Engineer: The target is 5-bromo-4-chloroindolyl phosphate hydrolysis protein from Bacillaceae.

Target sequence: MKEYRYIRKSLAEAKPKIKRMQKALLSVRRMLILKDMFELVKITRRIYSVTKSEPKRFYQANQFYFSHLDSAVHMIEKYALLSSQLKKNVEVEQVLKKTSRTIKELKILIDNDLHHILSNDIEQLDYELDVAKFSIKMNNESLKKGRINDERKQQNPPRK

Starting minibinder sequence: MSPDAEELIRLLEKFLDEMDDGDDDDDDDFDTDDPFFDLMSYVLKFVDSGDEEVVEAYREALA

Co-folded model of the target and the binder:
Amino acid sequence: MKEYRYIRKSLAEAKPKIKRMQKALLSVRRMLILKDMFELVKITRRIYSVTKSEPKRFYQANQFYFSHLDSAVHMIEKYALLSSQLKKNVEVEQVLKKTSRTIKELKILIDNDLHHILSNDIEQLDYELDVAKFSIKMNNESLKKGRINDERKQQNPPRK
Amino acid sequence: MSPDAEELIRLLEKFLDEMDDGDDDDDDDFDTDDPFFDLMSYVLKFVDSGDEEVVEAYREALA
């Protein structure tokens, strides 16, 4: 029960952080980085939605909620603030460039977070598929006991 | 104003209205009635196609 309280607190804190990123995108005037930021925000929303619907997945998202989301929020808001300034000098442009690279790296990192969360479903489905295949095989072998199976003629195809 | 730019302005206004009305409702998620996704997807469609009229309308609306 205390695990659900921690997870609910983490989700409740994450939702406004994602909304902050969405608001910050309205200040971004550079369209290529806007595309990367939008993709990043979409991944964070997907992680939130998946973990909210199935809180047990939170353990696969621990690094996202503990660290990566905060880094993404900080970098996007920093970029939006600096890119909205009327006066830009060489130092500001260099910081914008560095921040843009960091945002692209965070997109990859957080995409890996999502993949990690979803990998549990892949393993469970593979297991269920294996169980289903075994059940089909056992049923087919039960049916074969009523007749002779002559399917061995196709097991040695010609070599090319 | 072109119909594409008019749709952009409509989507922007819808998103701005939701930002002001977004309360902390635990049953609320991002998948129902998603003005943010609608707005960004629309803008980026024209960025990808190179239609500078809609992209410039977006920049002006945000200025």

Analyst: All structures and outcomes here are computed predictions, with no measurement to confirm them.

Engineer: Binder V47, in helix 2, rests against target M31. Would V47->E tighten or loosen the predicted grip?

Analyst: Loosen it. E47 still touches target M31 and hydrogen-bonds to the backbone of target L32, while binder R59 loses its contact with M31. A charge beside that nonpolar side chain probably costs more than the bond repays.

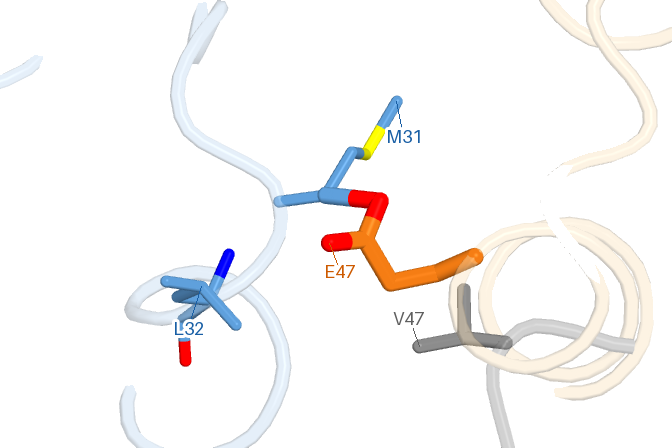
V47->E near target M31 and L32, with the old side chain gray, the new one orange and target residues blue. In every panel, a dashed line is a polar contact in that particular model; a bond that most other predictions lack is treated as absent in the text.

Engineer: Binder loop residue D25 only grazes target K52. With D25->E, is the binder expected to hold more firmly?

Analyst: No, about as firmly as before. E25 finds no lasting contact, and binder D26 loses its backbone hydrogen bond to target K52, which seems to matter little.

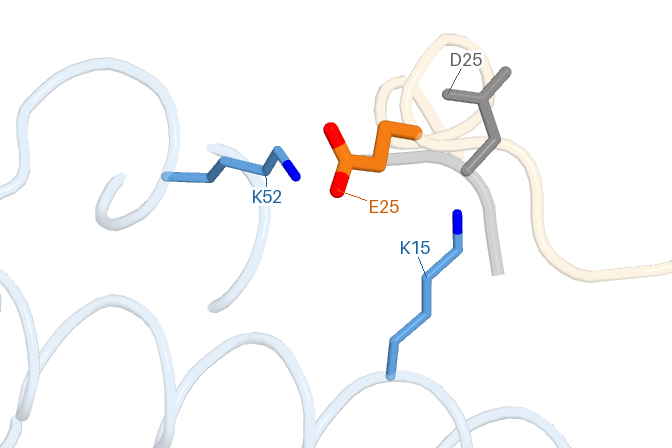
D25->E with target K15 and K52.

Engineer: In binder helix 2, F36 touches target Q22, L25, F38 and V41, M40 touches target L34 and F38, and D48 forms a salt bridge with target K35. Tell me what F36->N, M40->Q and D48->T together do to predicted affinity.

Analyst: They lower it sharply, and the binder cannot be placed reliably. Making two hydrophobic contacts polar is the likely cause, though this step isolates no single replacement.

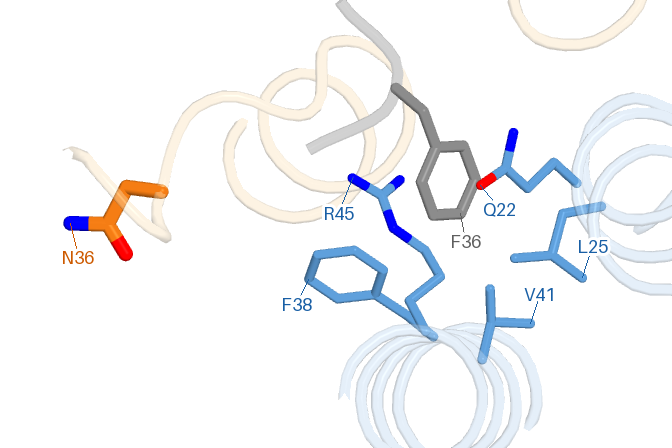
F36->N, laid onto the earlier design's pose, with target Q22, L25, F38, V41 and R45.

Engineer: Binder L44, in helix 2, lies against target K35 and F38. Would L44->Y be predicted to mature affinity?

Analyst: No, it erodes predicted affinity and leaves the bound arrangement uncertain. Tyrosine may be too bulky for the space leucine fills.

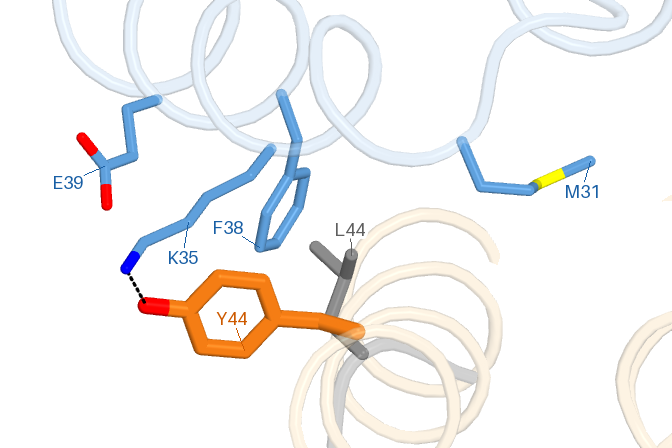
L44->Y with target M31, K35, F38 and E39.

Engineer: Binder D48 pairs with target K35. Would D48->G tighten or loosen the modelled grip?

Analyst: Neither, likely. G48 makes no stable contact, while binder R59 now leans on target R29. The salt bridge appears dispensable, perhaps because water competes for both charges.

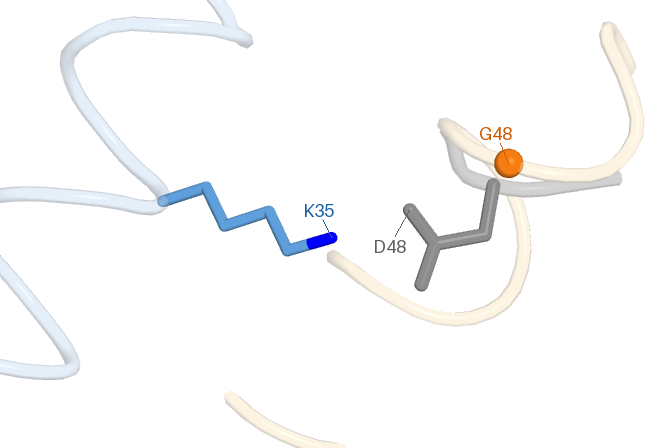
D48->G with target K35.

Engineer: Binder F15, in helix 1, touches target Q22 and L26. Binder F36 covers target Q22, L25, F38 and V41, and binder L62, in helix 3, meets target L26. With F15->L, F36->S and L62->V, is the predicted hold firmer?

Analyst: No, less firm, with no dependable placement. All three side chains shrink, so lost hydrophobic packing is a plausible shared cause.

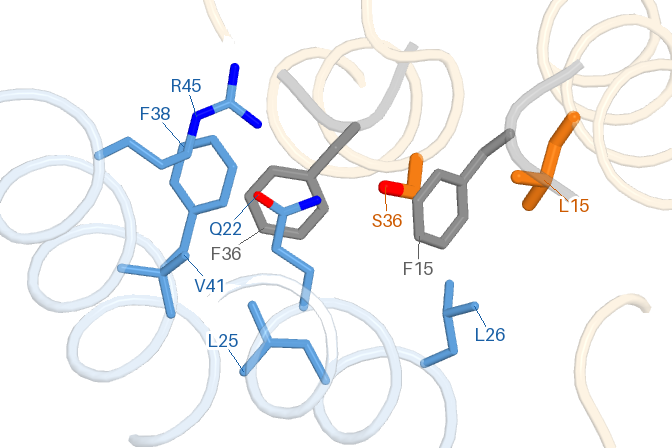
F36->S and F15->L with target Q22, L25, L26, F38, V41 and R45.

Engineer: Tell me what F36->M alone, on that same target patch around Q22 and F38, does to computed affinity.

Analyst: It leaves it about unchanged. M36 touches target Q22 and L26. Binder F37 gains target R45, while binder L62 loses target L26. A flexible nonpolar chain seems an adequate substitute for the ring.

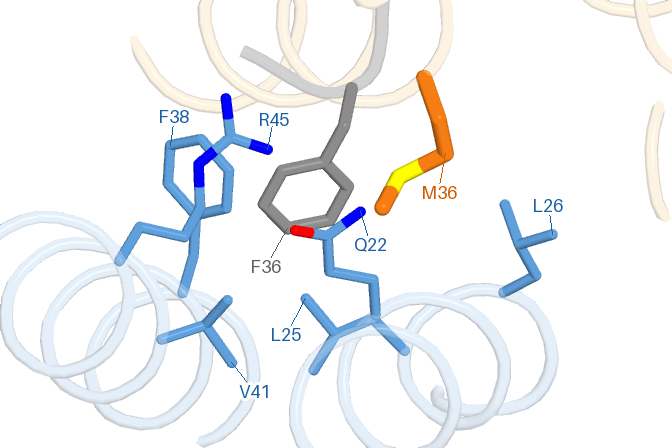
F36->M with target Q22, L25, L26, F38, V41 and R45.

Engineer: Back at binder L44, against target K35 and F38, would L44->E count as affinity-maturing in the predictions?

Analyst: No, predicted affinity falls, and no clear binding geometry emerges. Despite the nearby lysine, this site seems to prefer a moderately sized nonpolar side chain, which also fits the tyrosine result.

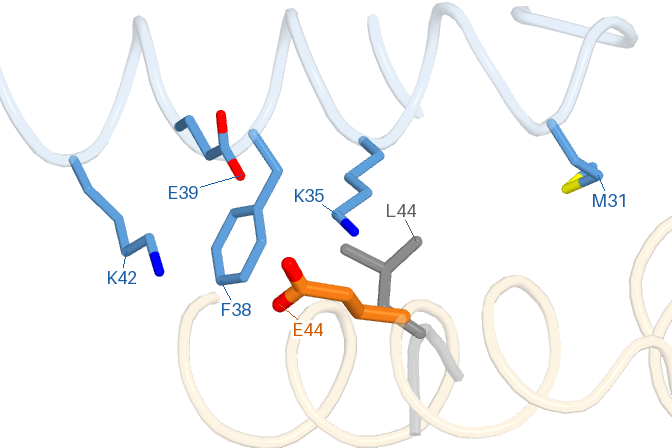
L44->E with target M31, K35, F38, E39 and K42.

Engineer: Binder L12 brushes target L26, and binder M40 contacts target L34 and F38. Binder R59, in helix 3, touches target M31 and hydrogen-bonds to target R29's backbone. Would L12->F, M40->I and R59->L tighten or loosen the predicted grip?

Analyst: Tighten it, and all three enter the baseline. F12 has no lasting target contact, I40 rests on target F38, and L59 lies against target R29 and M31. Binder F37 gains target R45, and binder L62 gains target R29. Removing a positive charge beside that R29 may help, but the replacements' contributions cannot be separated.

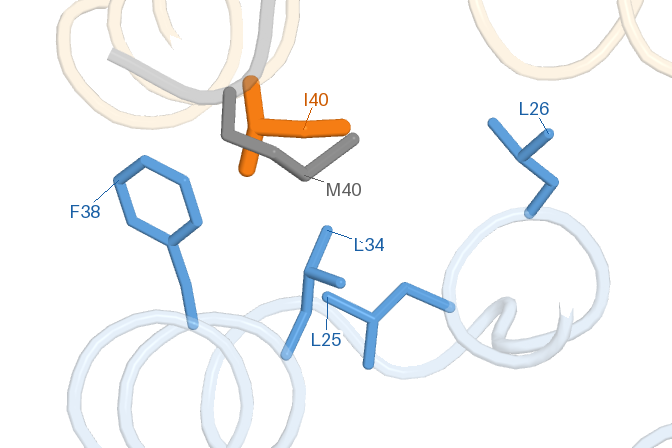
M40->I with target L25, L26, L34 and F38.

Engineer: Now binder F15 touches target L26, binder F36 touches target Q22 and L25, and binder F37 touches target F38, K42 and R45. With F15->P, F36->M and F37->D, is a firmer hold expected?

Analyst: No, a far weaker one, without a trustworthy pose. Proline may disrupt helix 1, and aspartate removes an aromatic surface. F36->M alone is neutral in the starting design, so suspicion falls mainly on those two.

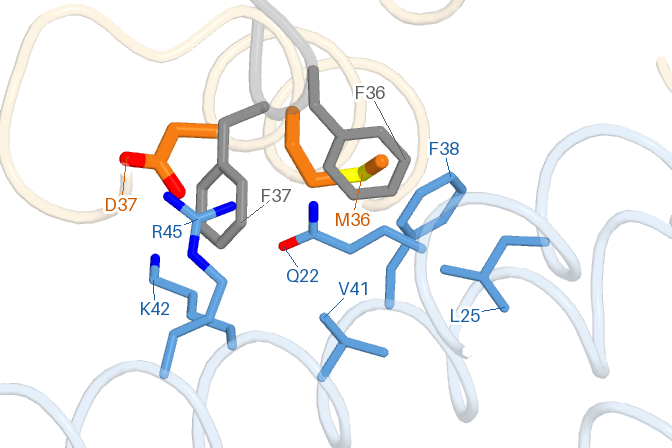
F36->M and F37->D with target Q22, L25, F38, V41, K42 and R45.

Engineer: With binder F36 still on target Q22 and L25, tell me what F36->W does to predicted affinity.

Analyst: It raises it, so W36 joins the baseline. It keeps those contacts, reaches target F38, V41, K42 and R45, and hydrogen-bonds to target Q22's backbone. Binder F37 gives up target R45, and binder M19 gains target K23. The larger ring probably fills the patch better while its NH anchors it.

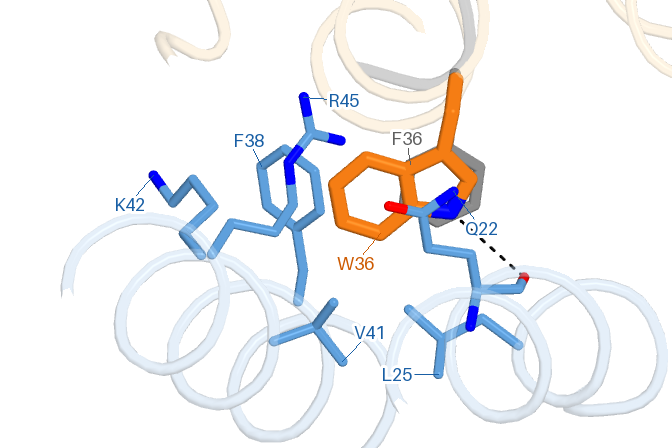
F36->W with target Q22, L25, F38, V41, K42 and R45.

Engineer: Binder L62 sits against target L26 and R29. Would L62->T be expected to mature affinity?

Analyst: Yes, predicted affinity improves, and T62 is carried forward. It still touches target L26 and hydrogen-bonds to both that residue's backbone and target R29. Binder V43 and Y58 also gain target M31 and L34, respectively. Threonine likely suits this spot by combining a little nonpolar surface with a hydroxyl.

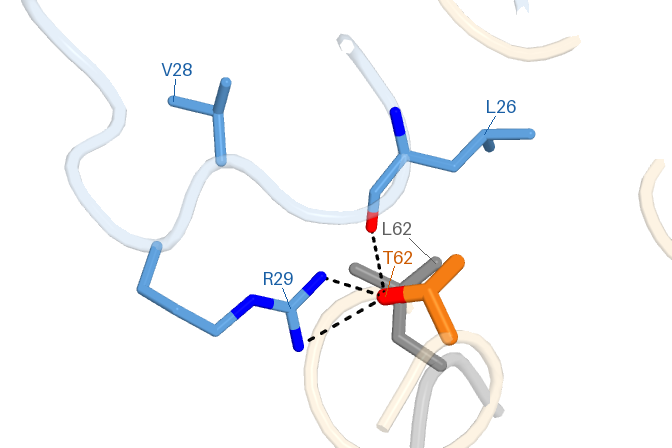
L62->T with target L26, V28 and R29.

Engineer: In the binder's loop, D28 has no regular partner and D31 skims target R45, while binder V47 contacts target M31. Would D28->A, D31->E and V47->Y tighten or loosen the computed grip?

Analyst: Neither, likely, so the baseline stands. A28 grazes target K15, E31 makes a backbone hydrogen bond to target R45, and Y47 spans target M31 and L32. Binder T62 loses its bond to target L26, so gains and losses may cancel.

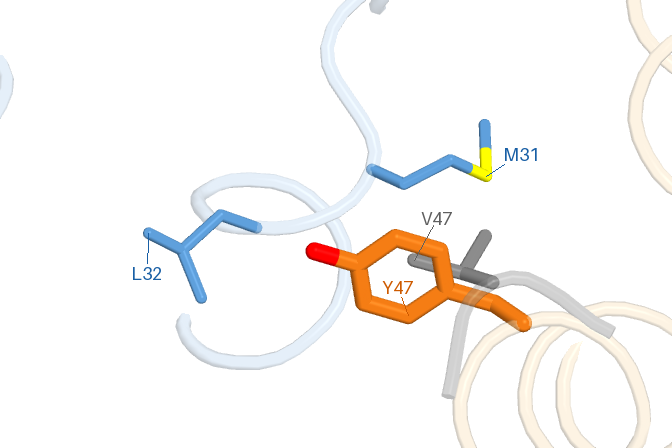
V47->Y, from the combined step, with target M31 and L32.

Engineer: With only V47->Y at that contact with target M31, does the modelled binder hold more firmly?

Analyst: No, about as firmly as the baseline. Y47 again adds target L32, while binder V43 loses target M31. The position apparently tolerates bulk better than glutamate's charge.

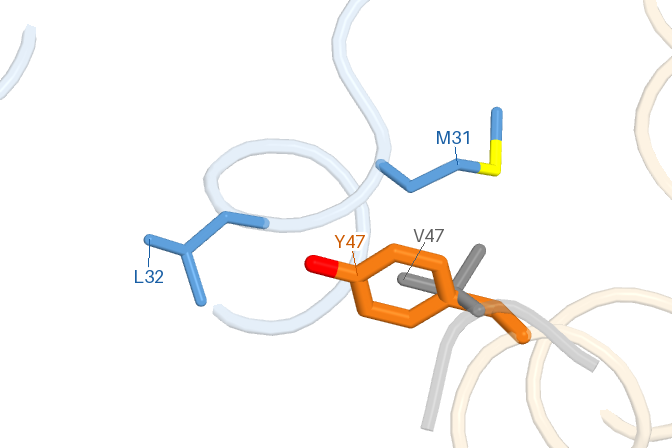
V47->Y alone with target M31 and L32.

Engineer: Binder loop residues D26 and D34 form salt bridges with target K52 and R45, respectively. Binder Y58, in helix 3, covers target M31 and L34. Tell me what D26->R, D34->N and Y58->R do to predicted affinity.

Analyst: They lower it greatly, leaving no reliable placement. Losing two acids and adding two arginines probably sets up repulsion with this basic surface, and lost aromatic packing may contribute too.

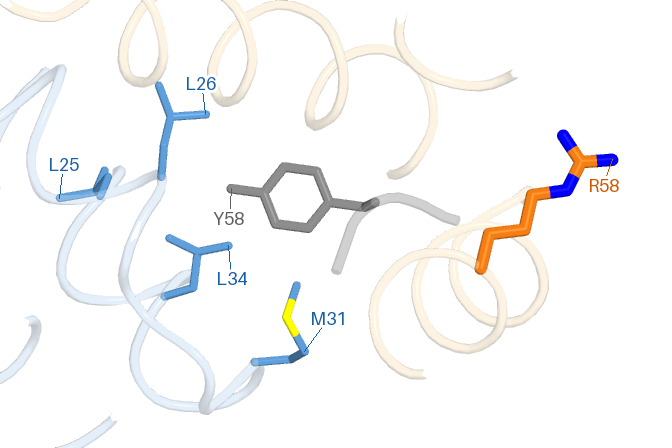
Y58->R, laid onto the earlier design's pose, with target L25, L26, M31 and L34.

Engineer: Binder W36 bonds to target Q22's backbone and contacts target Q22, L25, F38, V41, K42 and R45. Would W36->H be predicted to mature affinity?

Analyst: No, it erodes predicted affinity. H36 keeps the hydrogen bond but touches only target Q22, L25 and L26, and binder T62 lets go of that L26. This suggests the bond is insufficient without a broad hydrophobic surface.

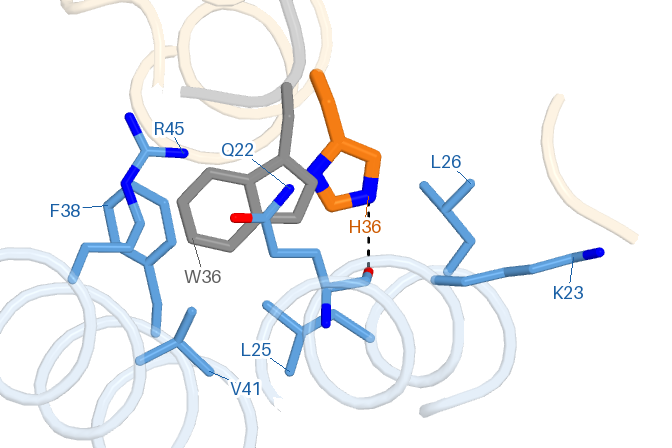
W36->H with target Q22, K23, L25, L26, F38, V41 and R45.

Engineer: Binder loop residue F30 nestles among target K15, I18, K19, R45 and Y48, with a backbone hydrogen bond to R45. Binder W36 fills its patch beside target Q22, and binder L59 touches and backbone-bonds to target R29. Would F30->Q, W36->Y and L59->N tighten or loosen the predicted grip?

Analyst: Loosen it a great deal. Q30 has no persistent contact. Y36 keeps the bond to target Q22 but touches only target Q22, L26 and F38, while N59 preserves both interactions with target R29. Reduced packing at binder positions 30 and 36 is the likeliest explanation, though their shares are unknown.

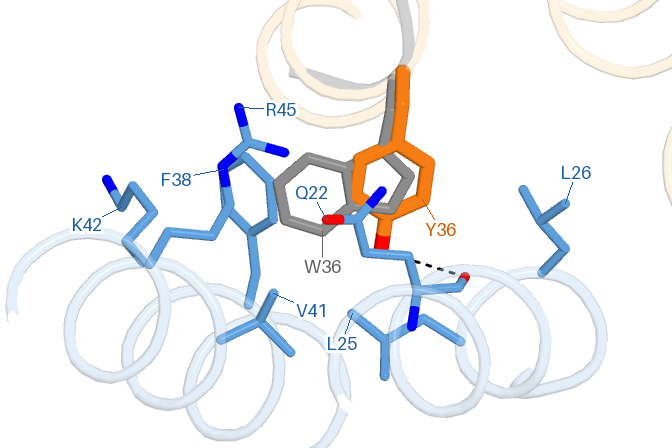
W36->Y with target Q22, L25, L26, F38, V41, K42 and R45.

Engineer: Binder K45, in helix 2, has no consistent target contact. With K45->E, is the predicted hold firmer?

Analyst: No, about the same, and the baseline stays. E45 finds no partner either, so the charge reversal is probably too distant to matter.

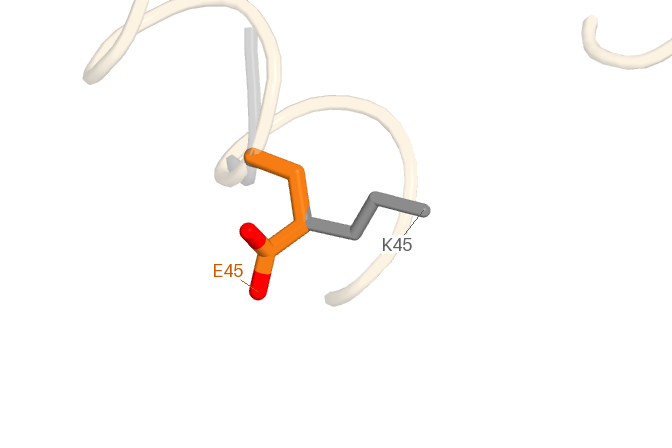
K45->E, with no target residue close enough to draw.

Engineer: Which design comes out best overall?

Analyst: The one carrying L12->F, F36->W, M40->I, R59->L and L62->T. It is predicted to bind far better than the starting design, with a confidently modelled interface.

Final sequence: MSPDAEELIRLFEKFLDEMDDGDDDDDDDFDTDDPWFDLISYVLKFVDSGDEEVVEAYLEATA

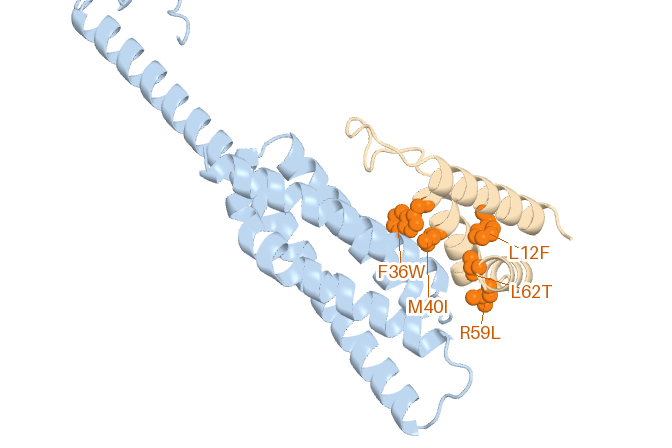
The final complex, with the target pale blue, the binder pale orange and side chains that differ from the start as orange spheres.

Engineer: What does this target want from a binder?

Analyst: The predictions favor hydrophobic helix faces beside an acidic loop. The clearest preferences are tryptophan at binder position 36, for broad packing plus a bond to target Q22's backbone, and threonine at 62, for hydrogen bonds to target L26 and R29. Binder F37, I40 and L44 surround target F38, while binder V47 and Y58 cover target M31. Binder F15 on target L26, the aromatic F30, an uncharged residue at 59, and the acids D26 and D34 facing target K52 and R45 also look worth keeping, though that evidence comes from combined replacements.

On the binder, the predictions argue against glutamate at 44 or 47, tyrosine at 44 and histidine at 36. Less directly, they also disfavor trading aromatic contacts for small polar side chains, putting proline in helix 1, and pointing positive charge at this lysine- and arginine-rich surface.